Client: The site I care about has a tryptophan, the only one in the target, on a helix rich in arginines. The target is a DUF7344 domain-containing protein from Natronoarchaeum.

Its sequence is MSEEYGSRGEQGDAERDDGPIEFDRLFSCLSTARRRYALYCIVETPATALSTTELVNELAALERRVSDEIPPRDEIELSLRHTHLPKLSSAGVIDYDPERSVVSYCGGRRADRWLARTMDAELDRPMD

My starting minibinder, 64 residues long, is MSEEEERRALQEKLEQFRSIERKYEEALRSNVALDEEERRFYRFMLRDIRRRIRRLERKLARLR

This is the structural model for those sequences.
């Protein structure tokens, strides 16, 4: 399945086999800020499935806090349902059920470590 | 609302973004366990936040 990897895009690092499939797909998927923010919202609810309606609300609130531009909510919802959730699911980091309109995090240990660092940095979480 | 309130809000956001920038710089400098792919992603994130910082700085300059 070299196209699972070999289409990693290449250029300075394309000719060799990729590292773990999960991370390359995660990297490609998360180069888009909205997809990163959506994943952060999902990860903060790790024990239960999150409805897509709740996700849109949390994502809109997060983008108002951390983005330098404020997108319309319906744009967030449309792109989330039609583009970003499918891409996150295809990458294997979430379980997305469009019929039940729920999502949950299912990333592995490497994704957990990466997300802990990037969430701490991007979300600027208050310690107290 | 007022120009003063807008300036304050932008400066607060700029401080927030610079805190994020420092966290990425430190992660790249001090984290011994990063593999090449993770380091590539952190370099991308650092370039991204720096671009956002420059955009905010330009907005502040226009406000006087």
């Amino acid at each position: 399945m070299s196209e699972e990897y070999g289409s990693r895009g290449e250029q300075g690092d394309a000719e060799r086999d990729d590292g773990p499939i999960e991370f390359d797909r995660l990297f490609s998927c998360l180069s888009t800020a909205r997809r990163r923010y959506a994943l952060y919202c999902i990860v903060e609810t790790p024990a239960t499935a999150l409805s897509t309606t709740e996700l849109v609300n949390e994502l809109a609130a997060l983008e108002r806090r951390v983005s330098d531009e404020i997108p319309p909510r319906d744009e967030i919802e449309l792109s989330l349902r039609h583009t970003h959730l499918p891409k996150l699911s295809s990458a294997g980091v979430i379980d997305y059920d469009p019929e039940r309109s729920v999502v949950s995090y299912c990333g592995g240990r490497r994704a957990d470590r990466w997300l802990a660092r990037t969430m701490d940095a991007e979300l600027d979480r208050p310690m107290d | 609302m007022s120009e003063e309130e807008e300036r304050r809000a932008l400066q607060e956001k700029l401080e927030q973004f610079r805190s994020i920038e420092r966290k990425y710089e430190e992660a790249l400098r001090s984290n011994v366990a990063l593999d090449e792919e993770e380091r590539r992603f952190y370099r991308f994130m650092l370039r991204d936040i720096r671009r956002r910082i420059r955009r905010l700085e330009r907005k502040l300059a226009r406000l006087r």

How do they fit together?

Consultant: None of these binders has been made or assayed, so every structure and outcome here is a prediction. The binder has two helices joined by a loop. On its second helix, F41 rests against that tryptophan, W114, along with target F27, L30 and T118, while binder F44 and M45 reach target S31 and R36. Its first helix lies along target D120 to E122 and R65 to D68. Each mutant is compared with the parent, meaning the best design so far.

Client: What happens with K13N and F17D, in the first helix?

Consultant: That mutant comes out behind in the prediction. K13 gives up a hydrogen bond to the backbone of target R65, and asparagine only grazes target S67 and E69. Aspartate replaces none of F17's packing on target V66 and D68. Either loss could be responsible.

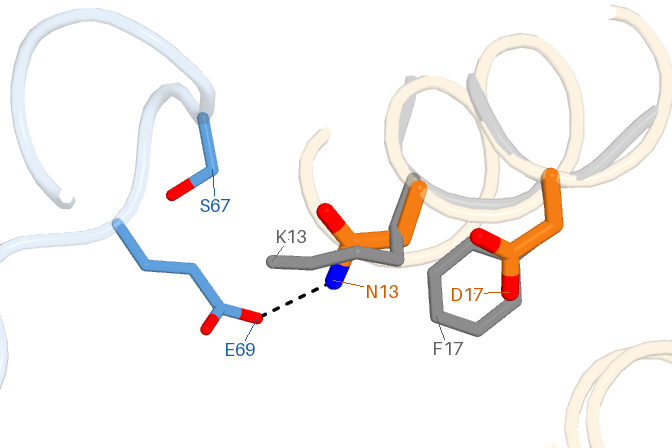
K13N and F17D near target S67 and E69, with the old binder laid onto the new pose, old side chains in gray, new ones in orange and target residues in blue. The close-ups each come from a single predicted structure, whose polar contacts are dashed; a bond that most other predictions lack is treated as absent in the text.

Client: And D35E in the loop, with M45E in the second helix?

Consultant: It falls far behind, with no reliable placement on the target. D35 has no steady partner in the parent, whereas M45 lies against target R36 and E122. A carboxylate beside E122 could be repelled, though the pair doesn't isolate that swap.

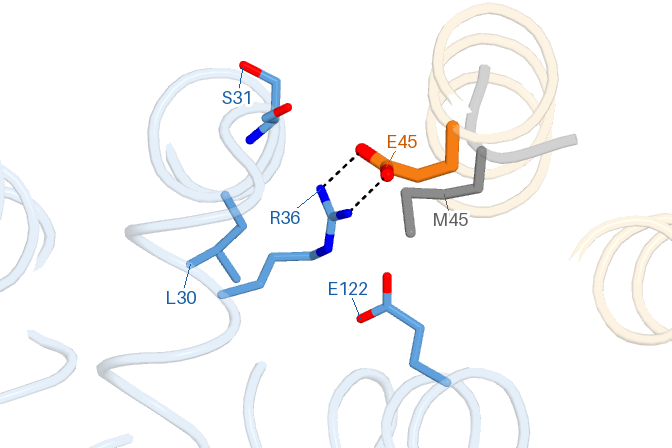
M45E with target L30, S31, R36 and E122.

Client: How about F17Y and E37K, one on each helix?

Consultant: The prediction puts this far behind and cannot settle on a pose. In the parent, F17 meets target V66 and D68, and E37 leans on target F23. One swap adds a hydroxyl and the other reverses a charge, and I can't separate their effects.

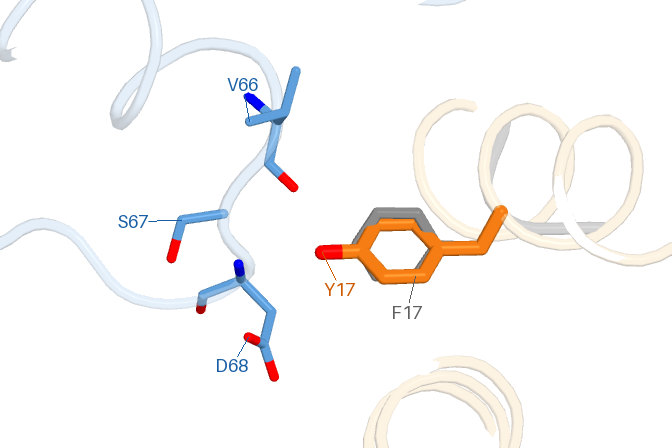
F17Y laid onto the parent's pose, with target V66, S67 and D68.

Client: What does R8A do, early in the first helix?

Consultant: It comes out ahead and becomes the parent. Neither arginine nor alanine has a steady target contact there, so the contacts don't explain the gain. Alanine favors helices, which might help the binder hold its shape.

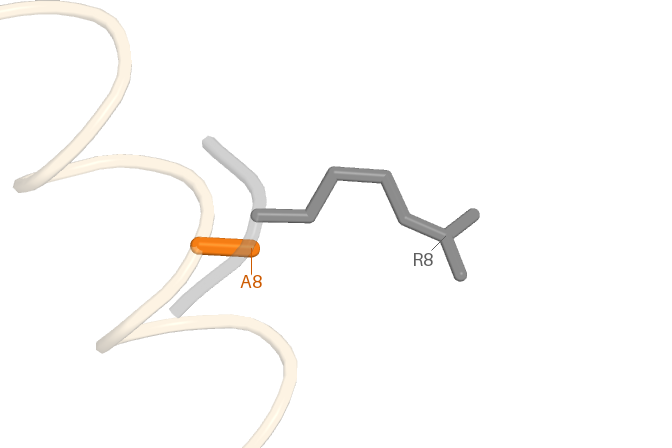
R8A, with no target residue near enough to draw.

Client: Suppose the first helix takes K23H and the second R55K.

Consultant: That lands behind the parent. Histidine still lies against target A121 and also packs against D120, but lacks K23's hydrogen bond to the D120 backbone. R55 forms salt bridges with target D68 and E69, while lysine keeps only E69. Either missing polar link could matter.

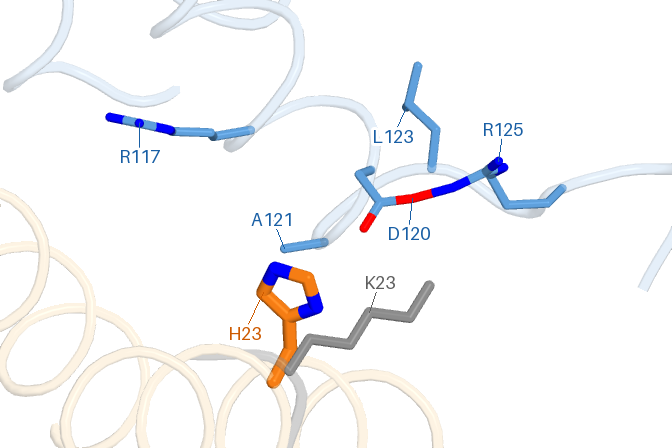
K23H among target R117, D120, A121, L123 and R125.

Client: What about F41Y with R55N, both in the second helix?

Consultant: Far behind in the prediction, with no trustworthy pose. F41 occupies the largely nonpolar patch of target F27, L30, W114 and T118, where a hydroxyl may be costly to bury. Asparagine also removes the charge that R55 offers target D68 and E69, so both swaps are suspects.

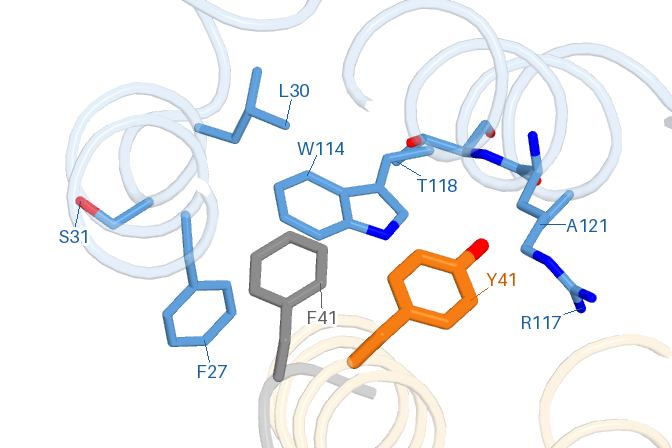
F41Y with target F27, L30, S31, W114, R117, T118 and A121.

Client: And K13S with the loop swap D35Y?

Consultant: This mutant trails by a wide margin, and its placement is uncertain. The parent's K13 hydrogen bonds to the backbone of target R65 and S67, which serine is probably too short to reach. D35 only brushes target F23, but a bulky tyrosine could also disturb the loop.

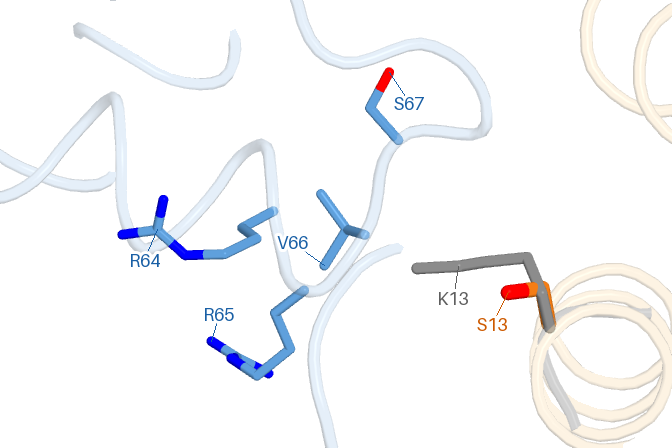
K13S laid onto the parent's pose, beside target R64, R65, V66 and S67.

Client: How does F44M fare alone, in the second helix?

Consultant: It comes out behind. Phenylalanine covers target F27 and S31, while methionine keeps only S31. Other contacts shift both ways: binder F17 leaves target D68 and I20 leaves target A121, for instance, while binder L34 gains target R117. I infer that a broad ring suits this surface better than a flexible chain.

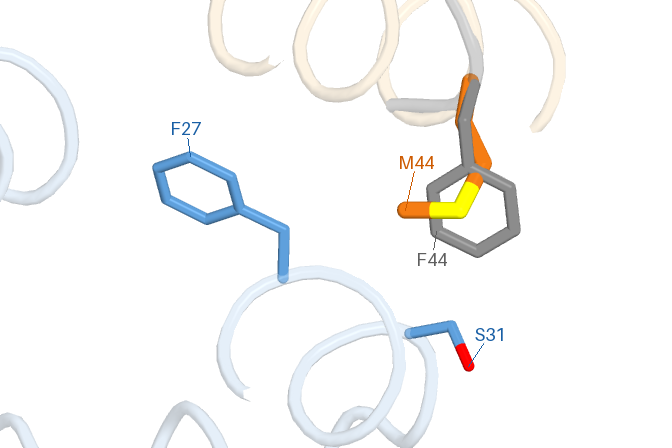
F44M beside target F27 and S31.

Client: What if E37Y and F44Y go in together?

Consultant: The pair ends up far behind, without a dependable pose. In the parent, E37 rests on target F23 near the like charge of target D24, and F44 covers target F27 and S31. Removing that repulsion sounds helpful, and position 44 keeps a ring, so the contacts give no clear explanation.

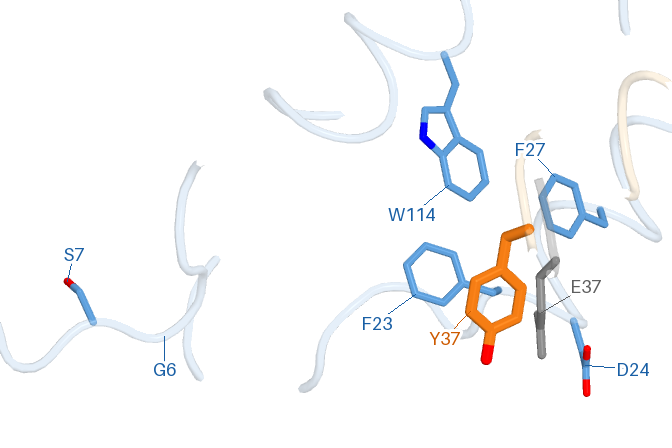
E37Y with target G6, S7, F23, D24, F27 and W114.

Client: And M45A by itself?

Consultant: That single swap drops the design far behind and leaves its placement unresolved. Methionine lies against target R36, whose long side chain offers some nonpolar surface. Alanine probably cannot fill that space, which suggests M45 is an anchor.

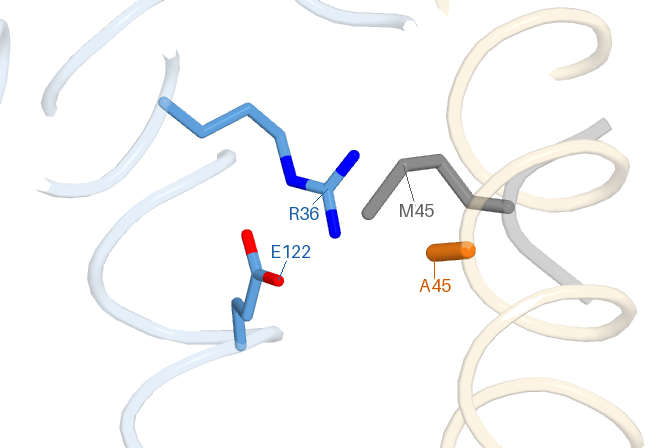
M45A near target R36 and E122.

Client: What of M45Y with R52E, farther along that helix?

Consultant: Also far behind, with no convincing pose. Tyrosine may fit poorly where flexible methionine meets target R36. Binder R52 sits near R36's like charge but hydrogen bonds to target Y37, so glutamate could ease the repulsion while losing the bond. Neither swap can take the blame alone.

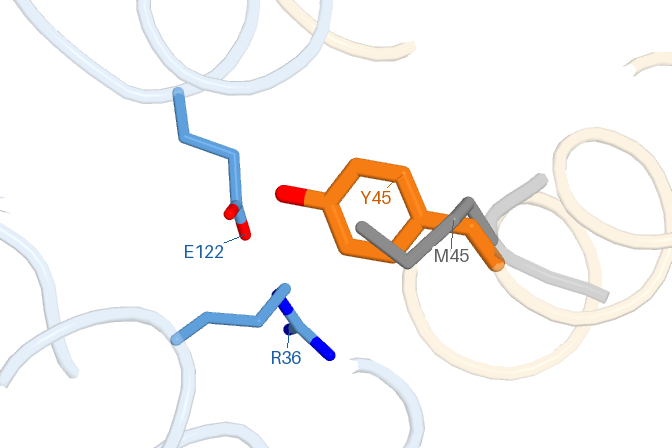
M45Y laid onto the parent's pose, with target R36 and E122.

Client: Where does F41M land?

Consultant: About level, so the parent stays. Methionine keeps target W114 and T118 and adds R117, but lets go of F27 and L30. Binder E38 also stops packing against W114. A flexible nonpolar chain can apparently stand in for the ring here.

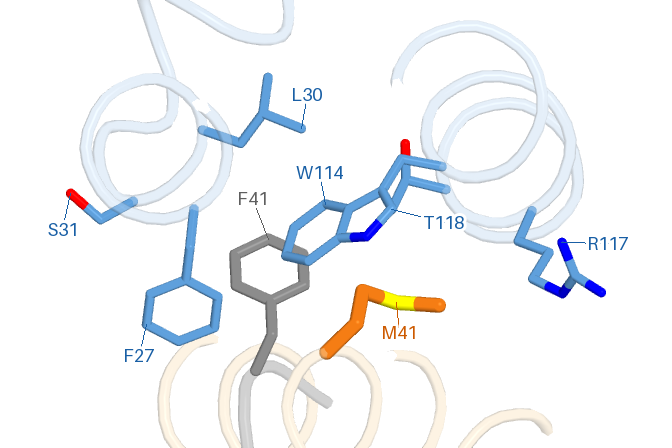
F41M with target F27, L30, S31, W114, R117 and T118.

Client: How about N31D in the loop and E38D in the second helix?

Consultant: This comes out far ahead in the prediction, and both swaps join the parent. N31 has no steady partner, but D31 forms a salt bridge with target R117. D38 keeps glutamate's bridge to target R113 and hydrogen bond to W114, and adds a bridge to R110. Binder R52 loses its hydrogen bond to target Y37. Matching the arginines with well-placed acids probably outweighs that, though the credit can't be divided.

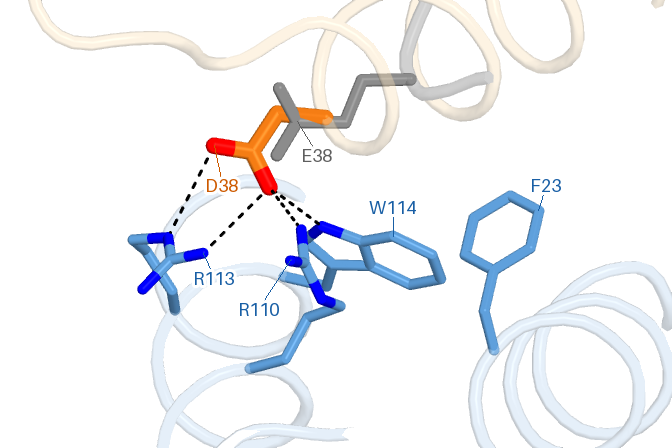
E38D with target F23, R110, R113 and W114.

Client: And A27L in the first helix, with Y42F in the second?

Consultant: The mutant moves ahead and is the new parent. Leucine meets target R117 as alanine does, and phenylalanine keeps tyrosine's contacts with target W114 and R117. Binder L34 now rests on R117 too, and binder E37 bridges to target R110. Together the swaps may give a snugger nonpolar surface around the stem of R117.

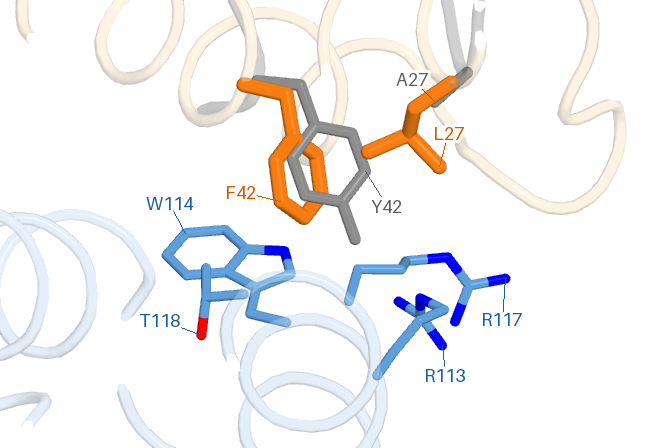
Y42F and A27L with target R113, W114, R117 and T118.

Client: What comes of I20V in the first helix and K59R near the binder's end?

Consultant: A tie, and neither is kept. Valine touches target A121 and E122 just as isoleucine does, so the extra carbon seems dispensable. At position 59, either basic residue merely skims target D68.

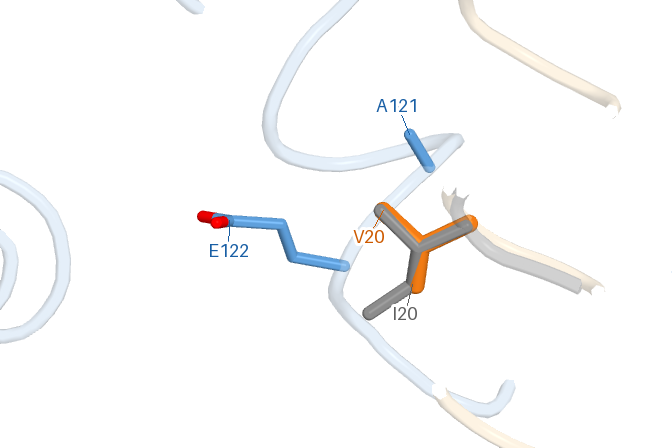
I20V against target A121 and E122.

Client: What about R40A with F44Y, a helical turn apart?

Consultant: The prediction hardly moves, so the parent stands. Position 40 only brushes target F23 and F27, before and after. Y44 keeps the packing on target F27 and S31 and adds a hydrogen bond to the S31 backbone, while binder Y24 loses target T118. Tyrosine at 44 therefore looks acceptable in this setting.

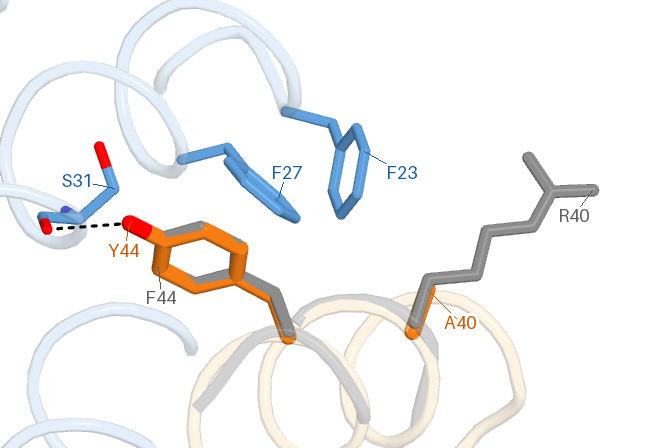
F44Y and R40A with target F23, F27 and S31.

Client: And Q16H, in the first helix?

Consultant: It comes out even and isn't carried forward. Glutamine grazes target R65, whereas histidine hydrogen bonds to the backbone of target E122. Binder K13 loses its bond to the R65 backbone, so gain and loss may cancel.

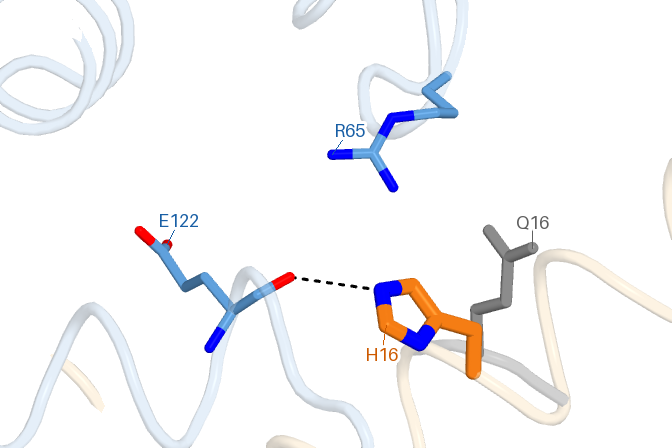
Q16H with target R65 and E122.

Client: How do F44W and L56H do, in the second helix?

Consultant: They draw level with the parent, which is retained. Tryptophan covers the same target F27 and S31. Histidine settles against target D68, which leucine scarcely reaches, but binder K13 loses its bond to target R65. There seems to be room for a larger ring at 44, with no evident benefit.

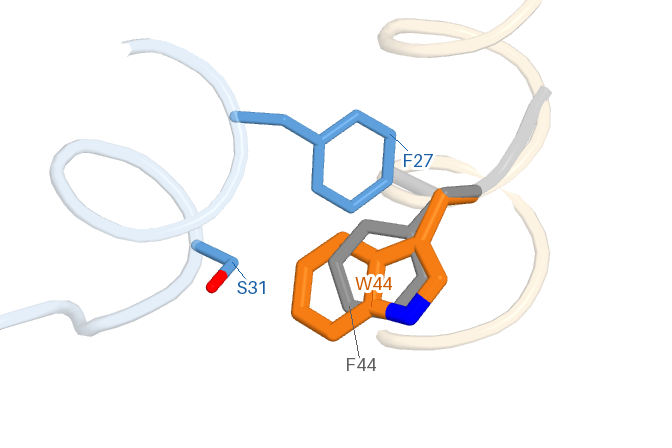
F44W beside target F27 and S31, with the old binder laid onto the new pose.

Client: What about F41Y with D48E, on the same helix?

Consultant: That comes out far behind. Y41 keeps target L30, W114 and T118 but loses F27. D48 lightly touches target R36, and glutamate finds no steady partner. Binder D31 and L34 both lose target R117, while binder R52 moves away from R36's like charge. The hydroxyl may be shifting the binder: both mutants containing F41Y fare badly, although neither isolates it.

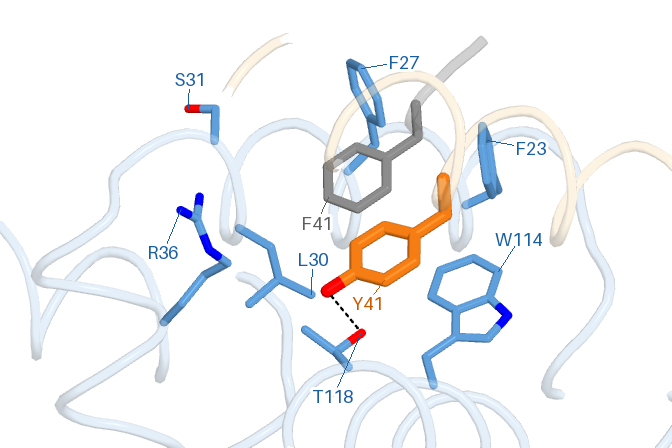
F41Y with target F23, F27, L30, S31, R36, W114 and T118.

Client: Which design is best overall?

Consultant: The one carrying R8A, A27L, N31D, E38D and Y42F. It comes out far ahead of the start, and its interface is predicted with confidence.

Its sequence is MSEEEERAALQEKLEQFRSIERKYEELLRSDVALDEEDRRFFRFMLRDIRRRIRRLERKLARLR

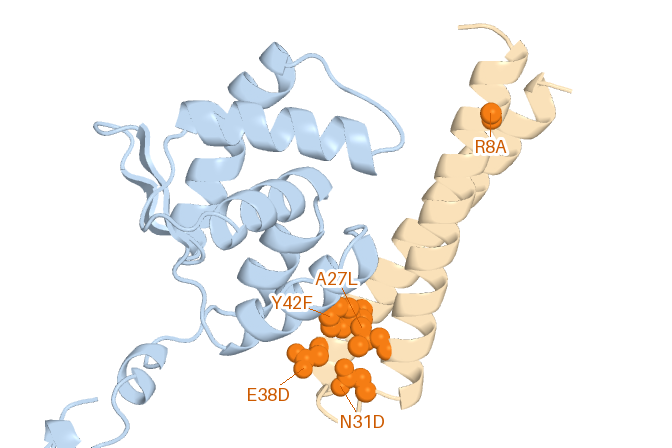
The whole final complex, with the target in pale blue, the binder in pale orange and side chains that differ from the start as orange spheres.

Client: So what does this target want from a binder?

Consultant: The predictions favor a nonpolar core with acids along the edge facing target R110, R113 and R117. The largest gain comes with aspartates at binder positions 31 and 38 together, and binder D35 and E37 also pair with R110. Binder L27, L34 and F42 supply nonpolar packing around R117.

In the core, they favor phenylalanine or methionine at 41 against target W114 and T118, an aromatic ring at 44 over target F27 and S31, and methionine at 45 against target R36. Isoleucine or valine serves at 20, against target A121 and E122. At the rim, they favor keeping the long basic side chains: K13 and K23 to reach the target's backbone, and R55 to pair with target D68, beside binder F17. That rim evidence comes only from paired swaps.

The clearest things to avoid are alanine at 45 and methionine at 44, each unfavorable alone. Tyrosine at 41, glutamate or tyrosine at 45, and lysine or tyrosine at 37 also look risky, though each appears only alongside another swap.